A tyrosine near the end of a helix stands out on this target: a broad aromatic ring with acidic side chains close by. Which binder side chains suit such a place, and which spoil it?

The target is an Lrp/AsnC family transcriptional regulator from Hyphomicrobiales, possibly a single domain of it. Proteins of this family control genes in bacteria and archaea, often in response to amino acids. Every structure and every verdict on binding here is computed; nothing was measured.

Target sequence: MRAVFVQLQCAPGRTYEVADMLYEREIASELYSTSGDYDLLMKIYIEDGVDIGKFINDNVSNVPSIVRSLTTLTFKAF

The tyrosine is Tyr23. Its helix also offers Tyr16, Glu17, Ala19, Asp20 and Glu24. Glu26 follows in a loop, and strands supply Ser29 to Ser33 and Leu40. The binder is a minibinder of 72 residues.

Starting binder, the first parent sequence: MEREVMEMVVRYNPGLLGNNREHIRGFLFYKLQKYRRQGLSVEEAARKIAKRMKLNKEEERLLLEYLKELEQ

Backbone model:
Amino acid sequence: MRAVFVQLQCAPGRTYEVADMLYEREIASELYSTSGDYDLLMKIYIEDGVDIGKFINDNVSNVPSIVRSLTTLTFKAF
Amino acid sequence: MEREVMEMVVRYNPGLLGNNREHIRGFLFYKLQKYRRQGLSVEEAARKIAKRMKLNKEEERLLLEYLKELEQ
Repeated sequence: MRAVFVQLQCAPGRTYEVADMLYEREIASELYSTSGDYDLLMKIYIEDGVDIGKFINDNVSNVPSIVRSLTTLTFKAF
Repeated sequence: MEREVMEMVVRYNPGLLGNNREHIRGFLFYKLQKYRRQGLSVEEAARKIAKRMKLNKEEERLLLEYLKELEQ
């Protein structure tokens, strides 16, 4: 199982809507409100062997009001 | 009351919105309004929110009191 981080830019005024949808899908291990160009930072755990791109597309990218996202893979926690 | 509500939410949902009370308040208000628009009473909304956030019956009562304050 591997941690993956997704930064989400939400449509104006829609950040809590996006957060609610991600939370209700029970995919976010942690979900942060952030400053800067992105609005949310989500930590998810994905099982080894799972196609991460497909997982993100199927479970995250189809949430309405996400303008863009940036996925960061991890290799080791220190 | 707000402190107690935030402590119980964070206890069962660590990392929620960075444990930021202002953001969690906004999130809870958003969820309350969502359910109210669906025709649910504030009591029914509190039950659904508490269930998702894994709060027990006593904690749900405190959440309900808090949600009523947010609506005022």

Each mutant below is compared with the parent sequence of its moment, which changes only when a mutant is predicted to do better.

## Mutant 1: G26I, F27Y, Y30F

Three neighbors in the binder's helix 2 change together: Gly26 becomes Ile, Phe27 gains a hydroxyl as Tyr, and Tyr30 loses one as Phe. Does the trio help?

Predicted binding is weaker, and the parent sequence stays. The model gives neither protein a dependable placement on the target, so no contacts can be compared. The cause stays open, and so does each substitution's share.

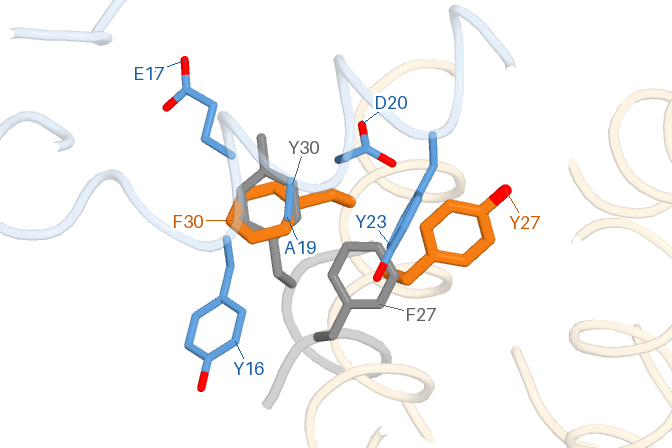
Close-up of F27Y and Y30F, with the old side chains in gray, the new ones in orange, and target residues including Tyr16, Asp20 and Tyr23 in blue. Here and below, any dashes link polar atoms that lie close in one sampled model; some don't hold up in repeat predictions, and the text doesn't count them.

## Mutant 2: F27I, Y30F

Now Phe27 becomes Ile, which is greasy but not aromatic, again alongside Y30F. Gly26 is left alone. What happens?

The pair is predicted to impair binding, so the parent sequence is unchanged. Once more there is no trustworthy pose on either side of the comparison. The contacts cannot explain the result or say which substitution matters.

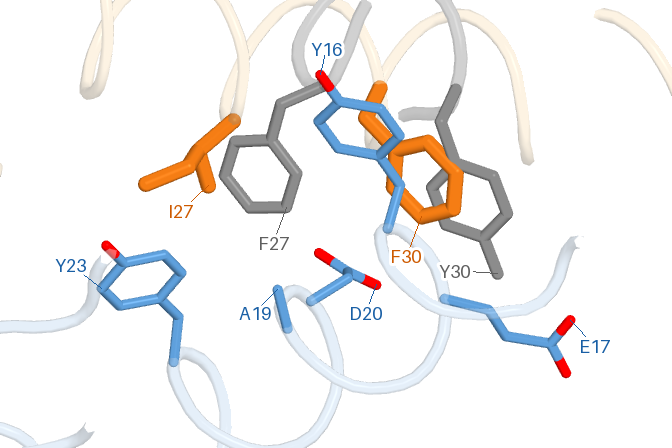
Close-up of F27I and Y30F, with target residues including Tyr16, Ala19 and Tyr23.

## Mutant 3: H23D

His23, in helix 2 of the binder, becomes Asp: a ring is exchanged for a small, negatively charged side chain. Is that wise near a target with so many acids?

This substitution is predicted to be advantageous, and H23D enters the parent sequence. The old His had no reliably modelled contact. The new Asp hydrogen-bonds to the target's Tyr16 and Ser33, both of which carry hydroxyls. A likely reason is that a compact, charged side chain suits these polar partners.

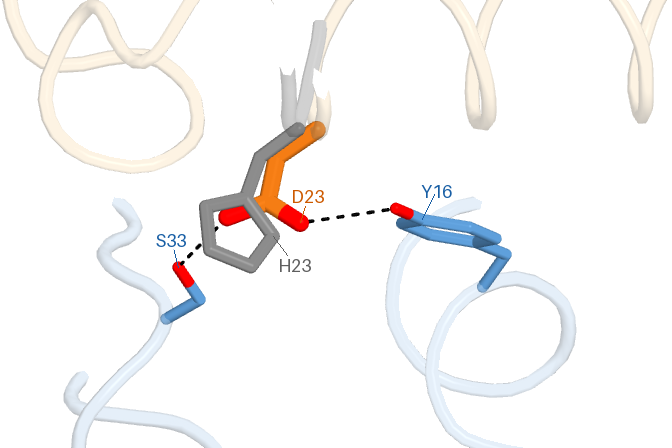
Close-up of H23D, with target residues Tyr16 and Ser33.

## Mutant 4: F27V

The binder's Phe27 can now be seen at work, lying against the target's Tyr16, Ala19, Asp20 and Tyr23. What if it shrinks to Val, still hydrophobic but without a ring?

Predicted binding is much weaker, and Phe27 remains. With Val the model loses its confidence in where the binder sits, and all four contacts go with it. Since this is the only substitution, the loss belongs to it. Probably Val is too small to cover what the aromatic ring covered.

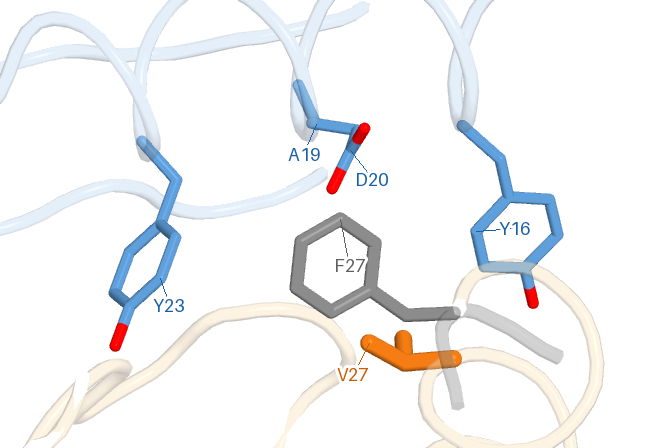
Close-up of F27V, with target residues Tyr16, Ala19, Asp20 and Tyr23.

## Mutant 5: L17F, R21P, G26K

In the loop before helix 2, Leu17 becomes Phe. Within the helix, Arg21 becomes Pro and Gly26 becomes Lys. Do these three earn a place?

They do: together they are predicted to improve binding by a large margin, and all three are carried forward. Leu17 had only a backbone-to-backbone hydrogen bond with the target's Leu31. Phe17 keeps it and adds contact with Tyr16, Ala19 and Leu31. Gly26 merely grazed Tyr16, whereas Lys26 rests against it. Residue 21 has no lasting target contact before or after.

Elsewhere, the binder's Arg52 gains a salt bridge with Glu26 but gives up its packing there and a hydrogen bond to the backbone of Tyr23. The larger side chains at 17 and 26 plausibly help by covering more of the target, though no single substitution can claim the gain.

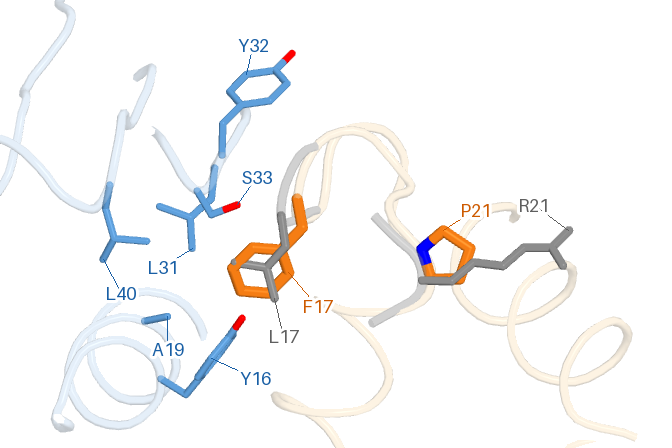
Close-up of L17F and R21P, with target residues including Tyr16, Ala19 and Leu31.

## Mutant 6: F27W, K34P

Phe27 becomes the larger aromatic Trp, while Lys34, further along helix 2, becomes Pro. Can the site take a bigger ring?

The pair is predicted to be severely damaging, and the parent sequence holds. Phe27 had its four contacts around Tyr23, and Lys34 had a salt bridge with the target's Asp20. Neither replacement is placed reliably. Pro cannot carry the positive charge that Lys34 offers Asp20, which may be part of the trouble, but the blame cannot be divided between the two.

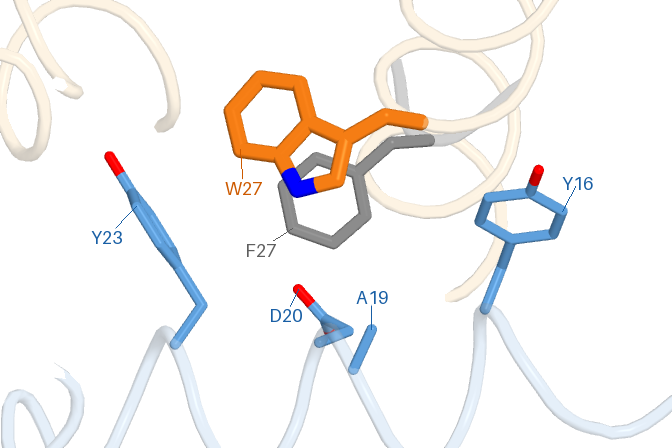
Close-up of F27W, laid onto the parent's pose, with target residues Tyr16, Ala19, Asp20 and Tyr23.

## Mutant 7: L16I, D23N

Both changes look mild. In the loop, Leu16 becomes its isomer Ile; in helix 2, Asp23 becomes Asn, similar in size but uncharged. Are they mild in effect?

Predicted binding is far weaker, so neither is kept. Leu16 had been sitting against the target's Tyr23, and Asp23 had been hydrogen-bonded to Tyr16 and Ser33. The model can no longer settle the binder on its site. Losing the negative charge at 23 could matter, as could the altered shape at 16; the pair does not tell them apart.

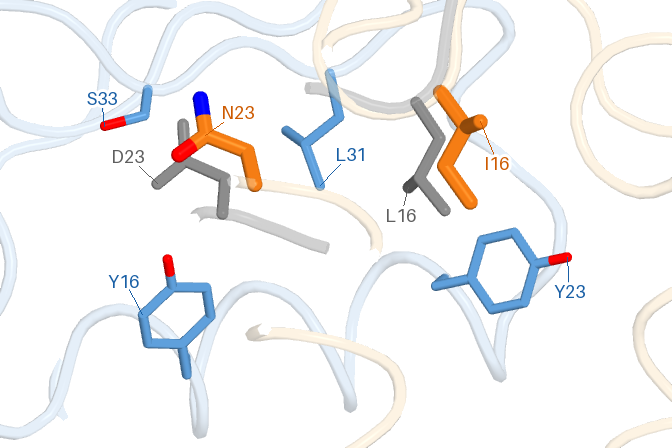
Close-up of L16I and D23N, with target residues Tyr16, Tyr23, Leu31 and Ser33.

## Mutant 8: N13V

Asn13, in the binder's loop, hydrogen-bonds to the target's Tyr23. What if it becomes Val, which has no polar group in its side chain?

The substitution is predicted to be very harmful, and Asn13 stays. The bond to Tyr23 is gone, along with any dependable pose. Here one substitution carries the whole effect, and the simplest inference is that Val cannot replace the polar contact.

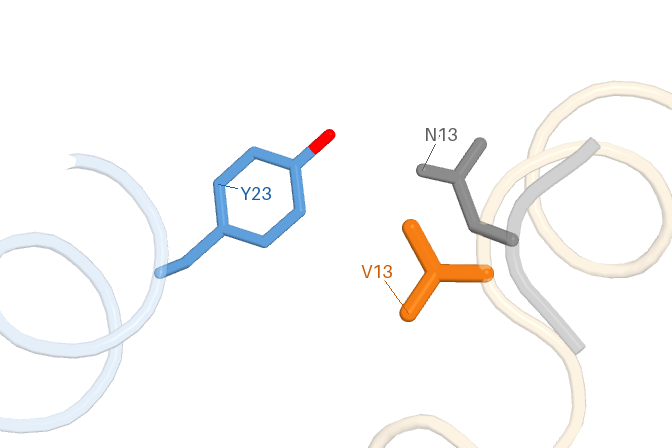
Close-up of N13V, with target residue Tyr23.

## Mutant 9: N13Q

Then is polarity enough? Gln has the same amide group as Asn, on a side chain one carbon longer.

It is not enough: N13Q is predicted to impair binding badly, and the parent sequence keeps Asn. Gln13 still touches Tyr23 but no longer hydrogen-bonds to it. Nearby, the binder's Gly15 loses its backbone bond with the target's Leu31, and Met53 comes away from Tyr23. Arg52 does gain packing against Glu26, without rescuing the prediction. The extra length is the likely culprit, since the chemical group is the same.

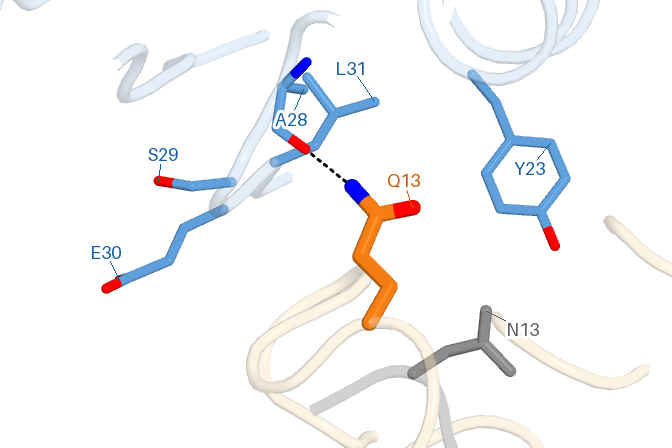
Close-up of N13Q, with target residues including Tyr23, Ser29 and Leu31.

## Mutant 10: F17W, G18N

Back in the loop, Phe17 becomes Trp and its neighbor Gly18 becomes Asn. Would a still larger aromatic reach further?

As modelled, the pair is highly damaging, and neither change is adopted. Phe17 had touched Tyr16, Ala19 and Leu31, with its backbone bonded to Leu31; Gly18 had only brushed Leu31 and Tyr32. None of this survives in a pose worth trusting. Both new side chains are bulkier than the old, so crowding is a fair suspicion, but which one crowds is unresolved.

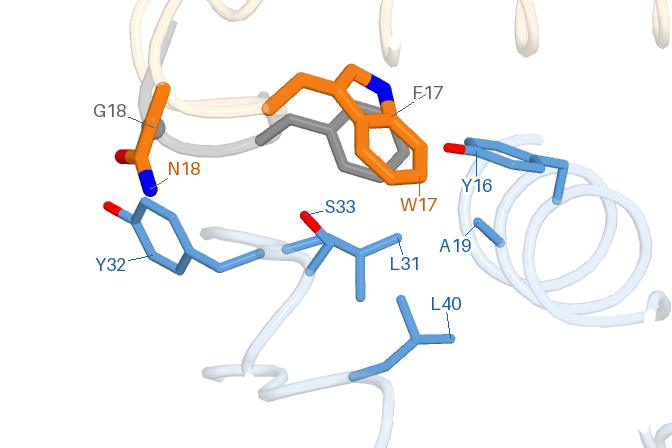
Close-up of F17W and G18N, with target residues including Tyr16, Leu31 and Tyr32.

## Mutant 11: G15V

Gly15 has no side chain, and it meets the target through its backbone, hydrogen-bonded to the backbone of Leu31. Val has a backbone too. Does the swap matter?

A great deal: predicted binding is much weaker, and Gly15 is retained. The pairing with Leu31 disappears along with the confident placement. As the only change, G15V accounts for the loss, perhaps because there is little room for a side chain at this spot.

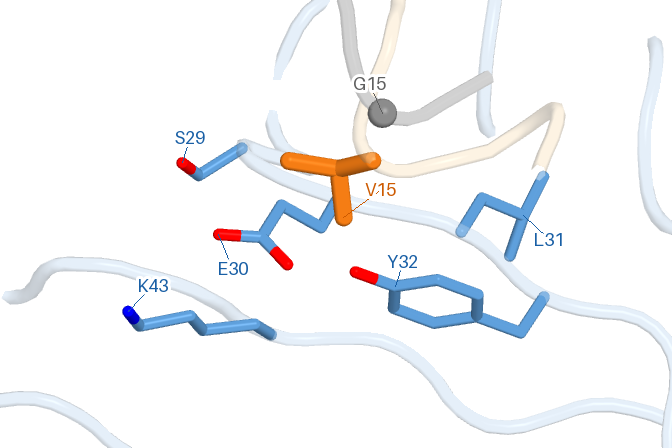
Close-up of G15V, laid onto the parent's pose, with target residues including Ser29, Leu31 and Tyr32.

## Mutant 12: P14I, F27Q

Pro14, beside Gly15, becomes Ile, and Phe27 becomes the polar Gln. How does the site respond?

The two are predicted to be gravely harmful together, and the parent sequence continues. Pro14 made only glancing contact with Ser29, while Phe27 lay against Tyr16, Ala19, Asp20 and Tyr23. Neither new residue has a reliable position. Gln brings no aromatic ring to that surface, a plausible cause, although P14I may contribute.

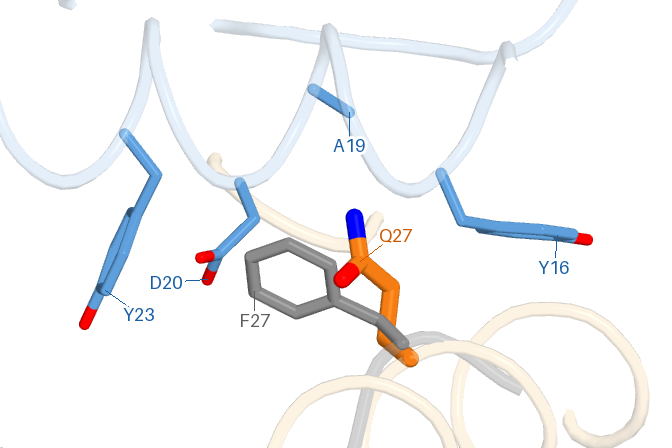
Close-up of F27Q, with target residues Tyr16, Ala19, Asp20 and Tyr23.

## Mutant 13: V9I, V10A

Val9 and Val10 lie in helix 1 and have no steady contact with the target. One grows to Ile and the other shrinks to Ala. Can residues away from the interface matter?

According to the prediction, yes: binding is much stronger, and both substitutions join the parent sequence. Neither new residue touches the target steadily. Elsewhere Phe17 moves from Ala19 to Tyr32, and Arg52 regains packing against Glu26. These shifts are small, and the contacts do not really explain so large a gain. Any effect of the pair must be indirect, and the two cannot be separated.

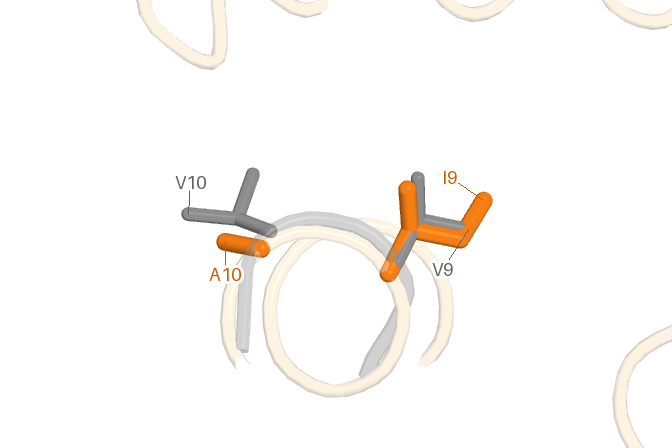
Close-up of V9I and V10A, where no target residue is close enough to be drawn.

## Mutant 14: D23H, K26G, M53F

Asp23 returns to His and Lys26 to Gly, while Met53, in helix 3, becomes Phe. Does the improved background make up for them?

No: the trio is predicted to be strongly damaging, and the parent sequence is kept. His23 retains only a backbone hydrogen bond to Tyr16, and the link to Ser33 is lost. Gly26 scarcely meets Tyr16, where Lys26 had lain against it. Phe53 still sits on Tyr23, as Met53 did. The lost contacts at 23 and 26 are the visible damage, but the result belongs to all three.

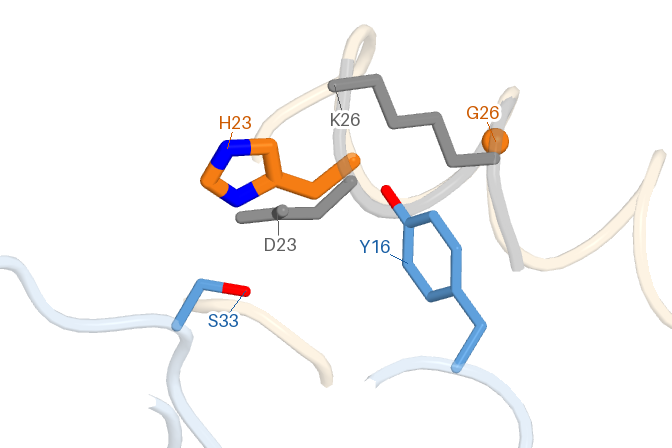
Close-up of D23H and K26G, with target residues Tyr16 and Ser33.

## Mutant 15: G15E, R52A

Gly15 becomes the long, acidic Glu, and Arg52 in helix 3 is cut back to Ala. What does the site lose?

Predicted binding falls sharply, and both originals stay. Gly15 had its backbone bond with Leu31. Arg52 had salt bridges with the target's Glu24 and Glu26, packing against both and Tyr23, and hydrogen bonds with Tyr23 from its side chain and its own backbone. No firm pose remains. Ala cannot offer a positive charge to the two acids, a probable part of the loss, with G15E confounding the count.

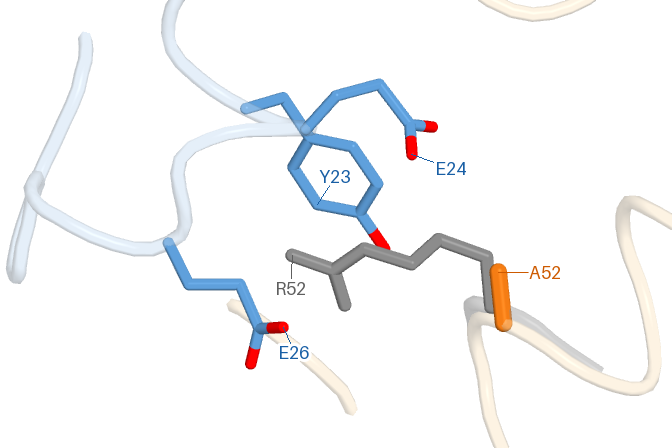
Close-up of R52A, laid onto the parent's pose, with target residues Tyr23, Glu24 and Glu26.

## Mutant 16: Y30F

Y30F returns, this time alone. Tyr30 lies against the target's Tyr16, Glu17 and Asp20. Is its hydroxyl needed?

The substitution is predicted to be tolerated, with binding about the same, so the parent sequence simply keeps Tyr. Phe30 touches the same three residues. The aromatic ring seems to be what counts, and the hydroxyl looks dispensable.

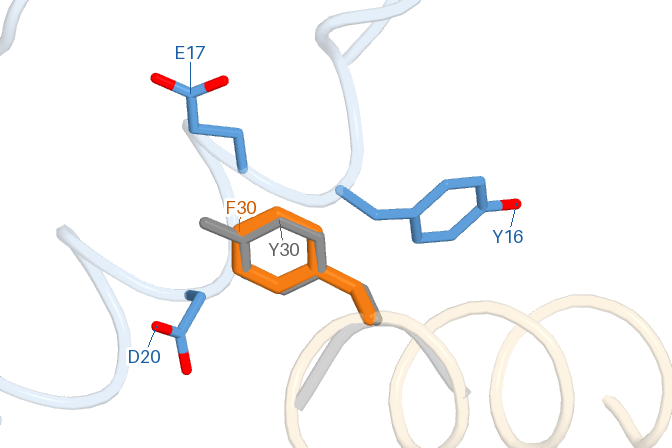
Close-up of Y30F, with target residues Tyr16, Glu17 and Asp20.

## Mutant 17: K26N, K34T, R52T

Three positively charged residues, Lys26, Lys34 and Arg52, become the neutral Asn, Thr and Thr. Can polarity stand in for charge?

Not in this combination, which is predicted to impair binding severely; the parent sequence stands. Asn26 does well by its contacts, still resting on Tyr16 and adding a hydrogen bond. Thr34, however, loses the salt bridge with Asp20. Thr52 keeps its touch on Tyr23 but loses the salt bridges with Glu24 and Glu26 and both hydrogen bonds with Tyr23. The missing positive charge opposite these acids is the likely reason, though the shares are unknown.

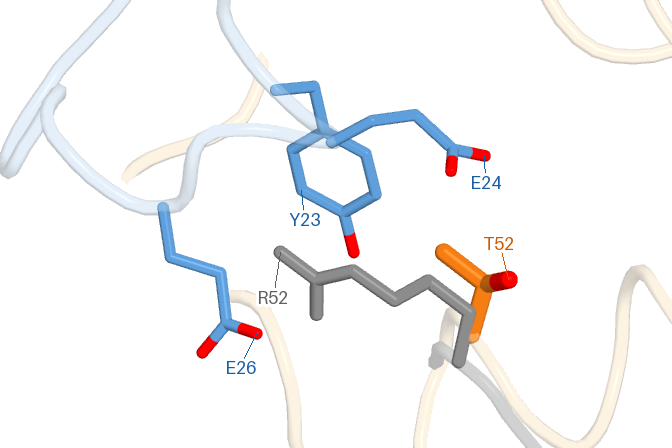
Close-up of R52T, with target residues Tyr23, Glu24 and Glu26.

## Mutant 18: L16P, F17N, K34R

Leu16 becomes Pro, Phe17 becomes the small, polar Asn, and Lys34 becomes Arg, which keeps its positive charge. What is the balance?

Heavily negative: the trio is predicted to be very harmful, and none of it is adopted. Leu16 had rested on Tyr23, Phe17 on Tyr16, Leu31 and Tyr32, and Lys34 had paired with Asp20. The model finds no secure placement for the mutant. Replacing two hydrophobic side chains in the loop probably costs contact, but K34R is not cleared by this result.

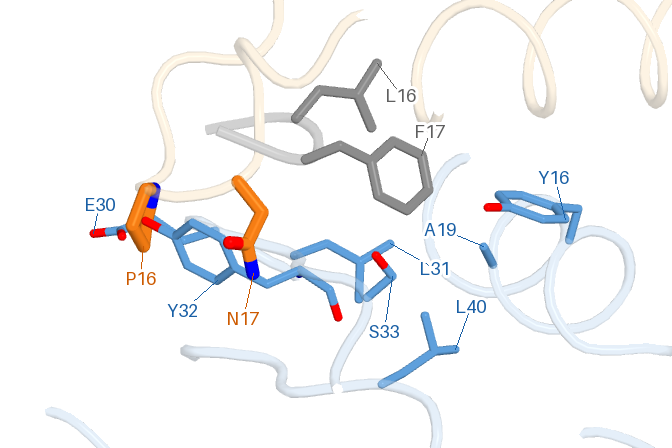
Close-up of L16P and F17N, laid onto the parent's pose, with target residues including Tyr16, Leu31 and Tyr32.

## The final design

The best design overall is the parent sequence as mutant 13 left it, carrying V9I, V10A, L17F, R21P, H23D and G26K. It is predicted to bind far better than the starting binder, with a confidently modelled interface.

Final binder: MEREVMEMIARYNPGLFGNNPEDIRKFLFYKLQKYRRQGLSVEEAARKIAKRMKLNKEEERLLLEYLKELEQ

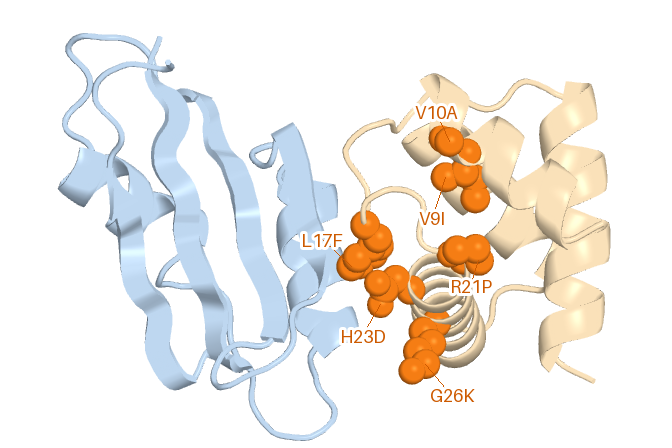
The whole final complex, with the target in pale blue, the binder in pale orange, and the side chains that differ from the start as orange spheres.

## What this target wants from a binder

The predictions favor an aromatic center, a closely fitted loop and positive charge around the rim. Phe27 belongs at the center, against Tyr16, Ala19, Asp20 and Tyr23. Val alone is predicted to ruin it, and Tyr, Ile, Trp and Gln all appeared in losing combinations. Position 30 also takes an aromatic, with Tyr and Phe about equal.

In the loop, Asn13 is best left alone, since both a nonpolar and a longer polar replacement fail by themselves. Gly15 should stay bare: Val is predicted to be very harmful there, and Glu fared badly in company. Leu16 and Phe17 supply hydrophobic cover for Tyr23 and for Tyr16, Leu31 and Tyr32. Their replacements were tested only in groups, so that advice is softer.

Asp23 suits the hydroxyl-bearing Tyr16 and Ser33, and its gain over His was seen in isolation. Facing the target's acids, the model places Lys31 and Lys34 by Asp20, with Lys31 also reaching Glu24, and Arg52 by Glu24 and Glu26. Avoiding neutral residues at 34 and 52 is sensible but not proven one by one, and Lys31 was never varied. Lys26 covers Tyr16, though its own worth is likewise unisolated.

Finally, V9I and V10A are a reminder that residues without target contact can still shift a prediction, for reasons the interface does not show.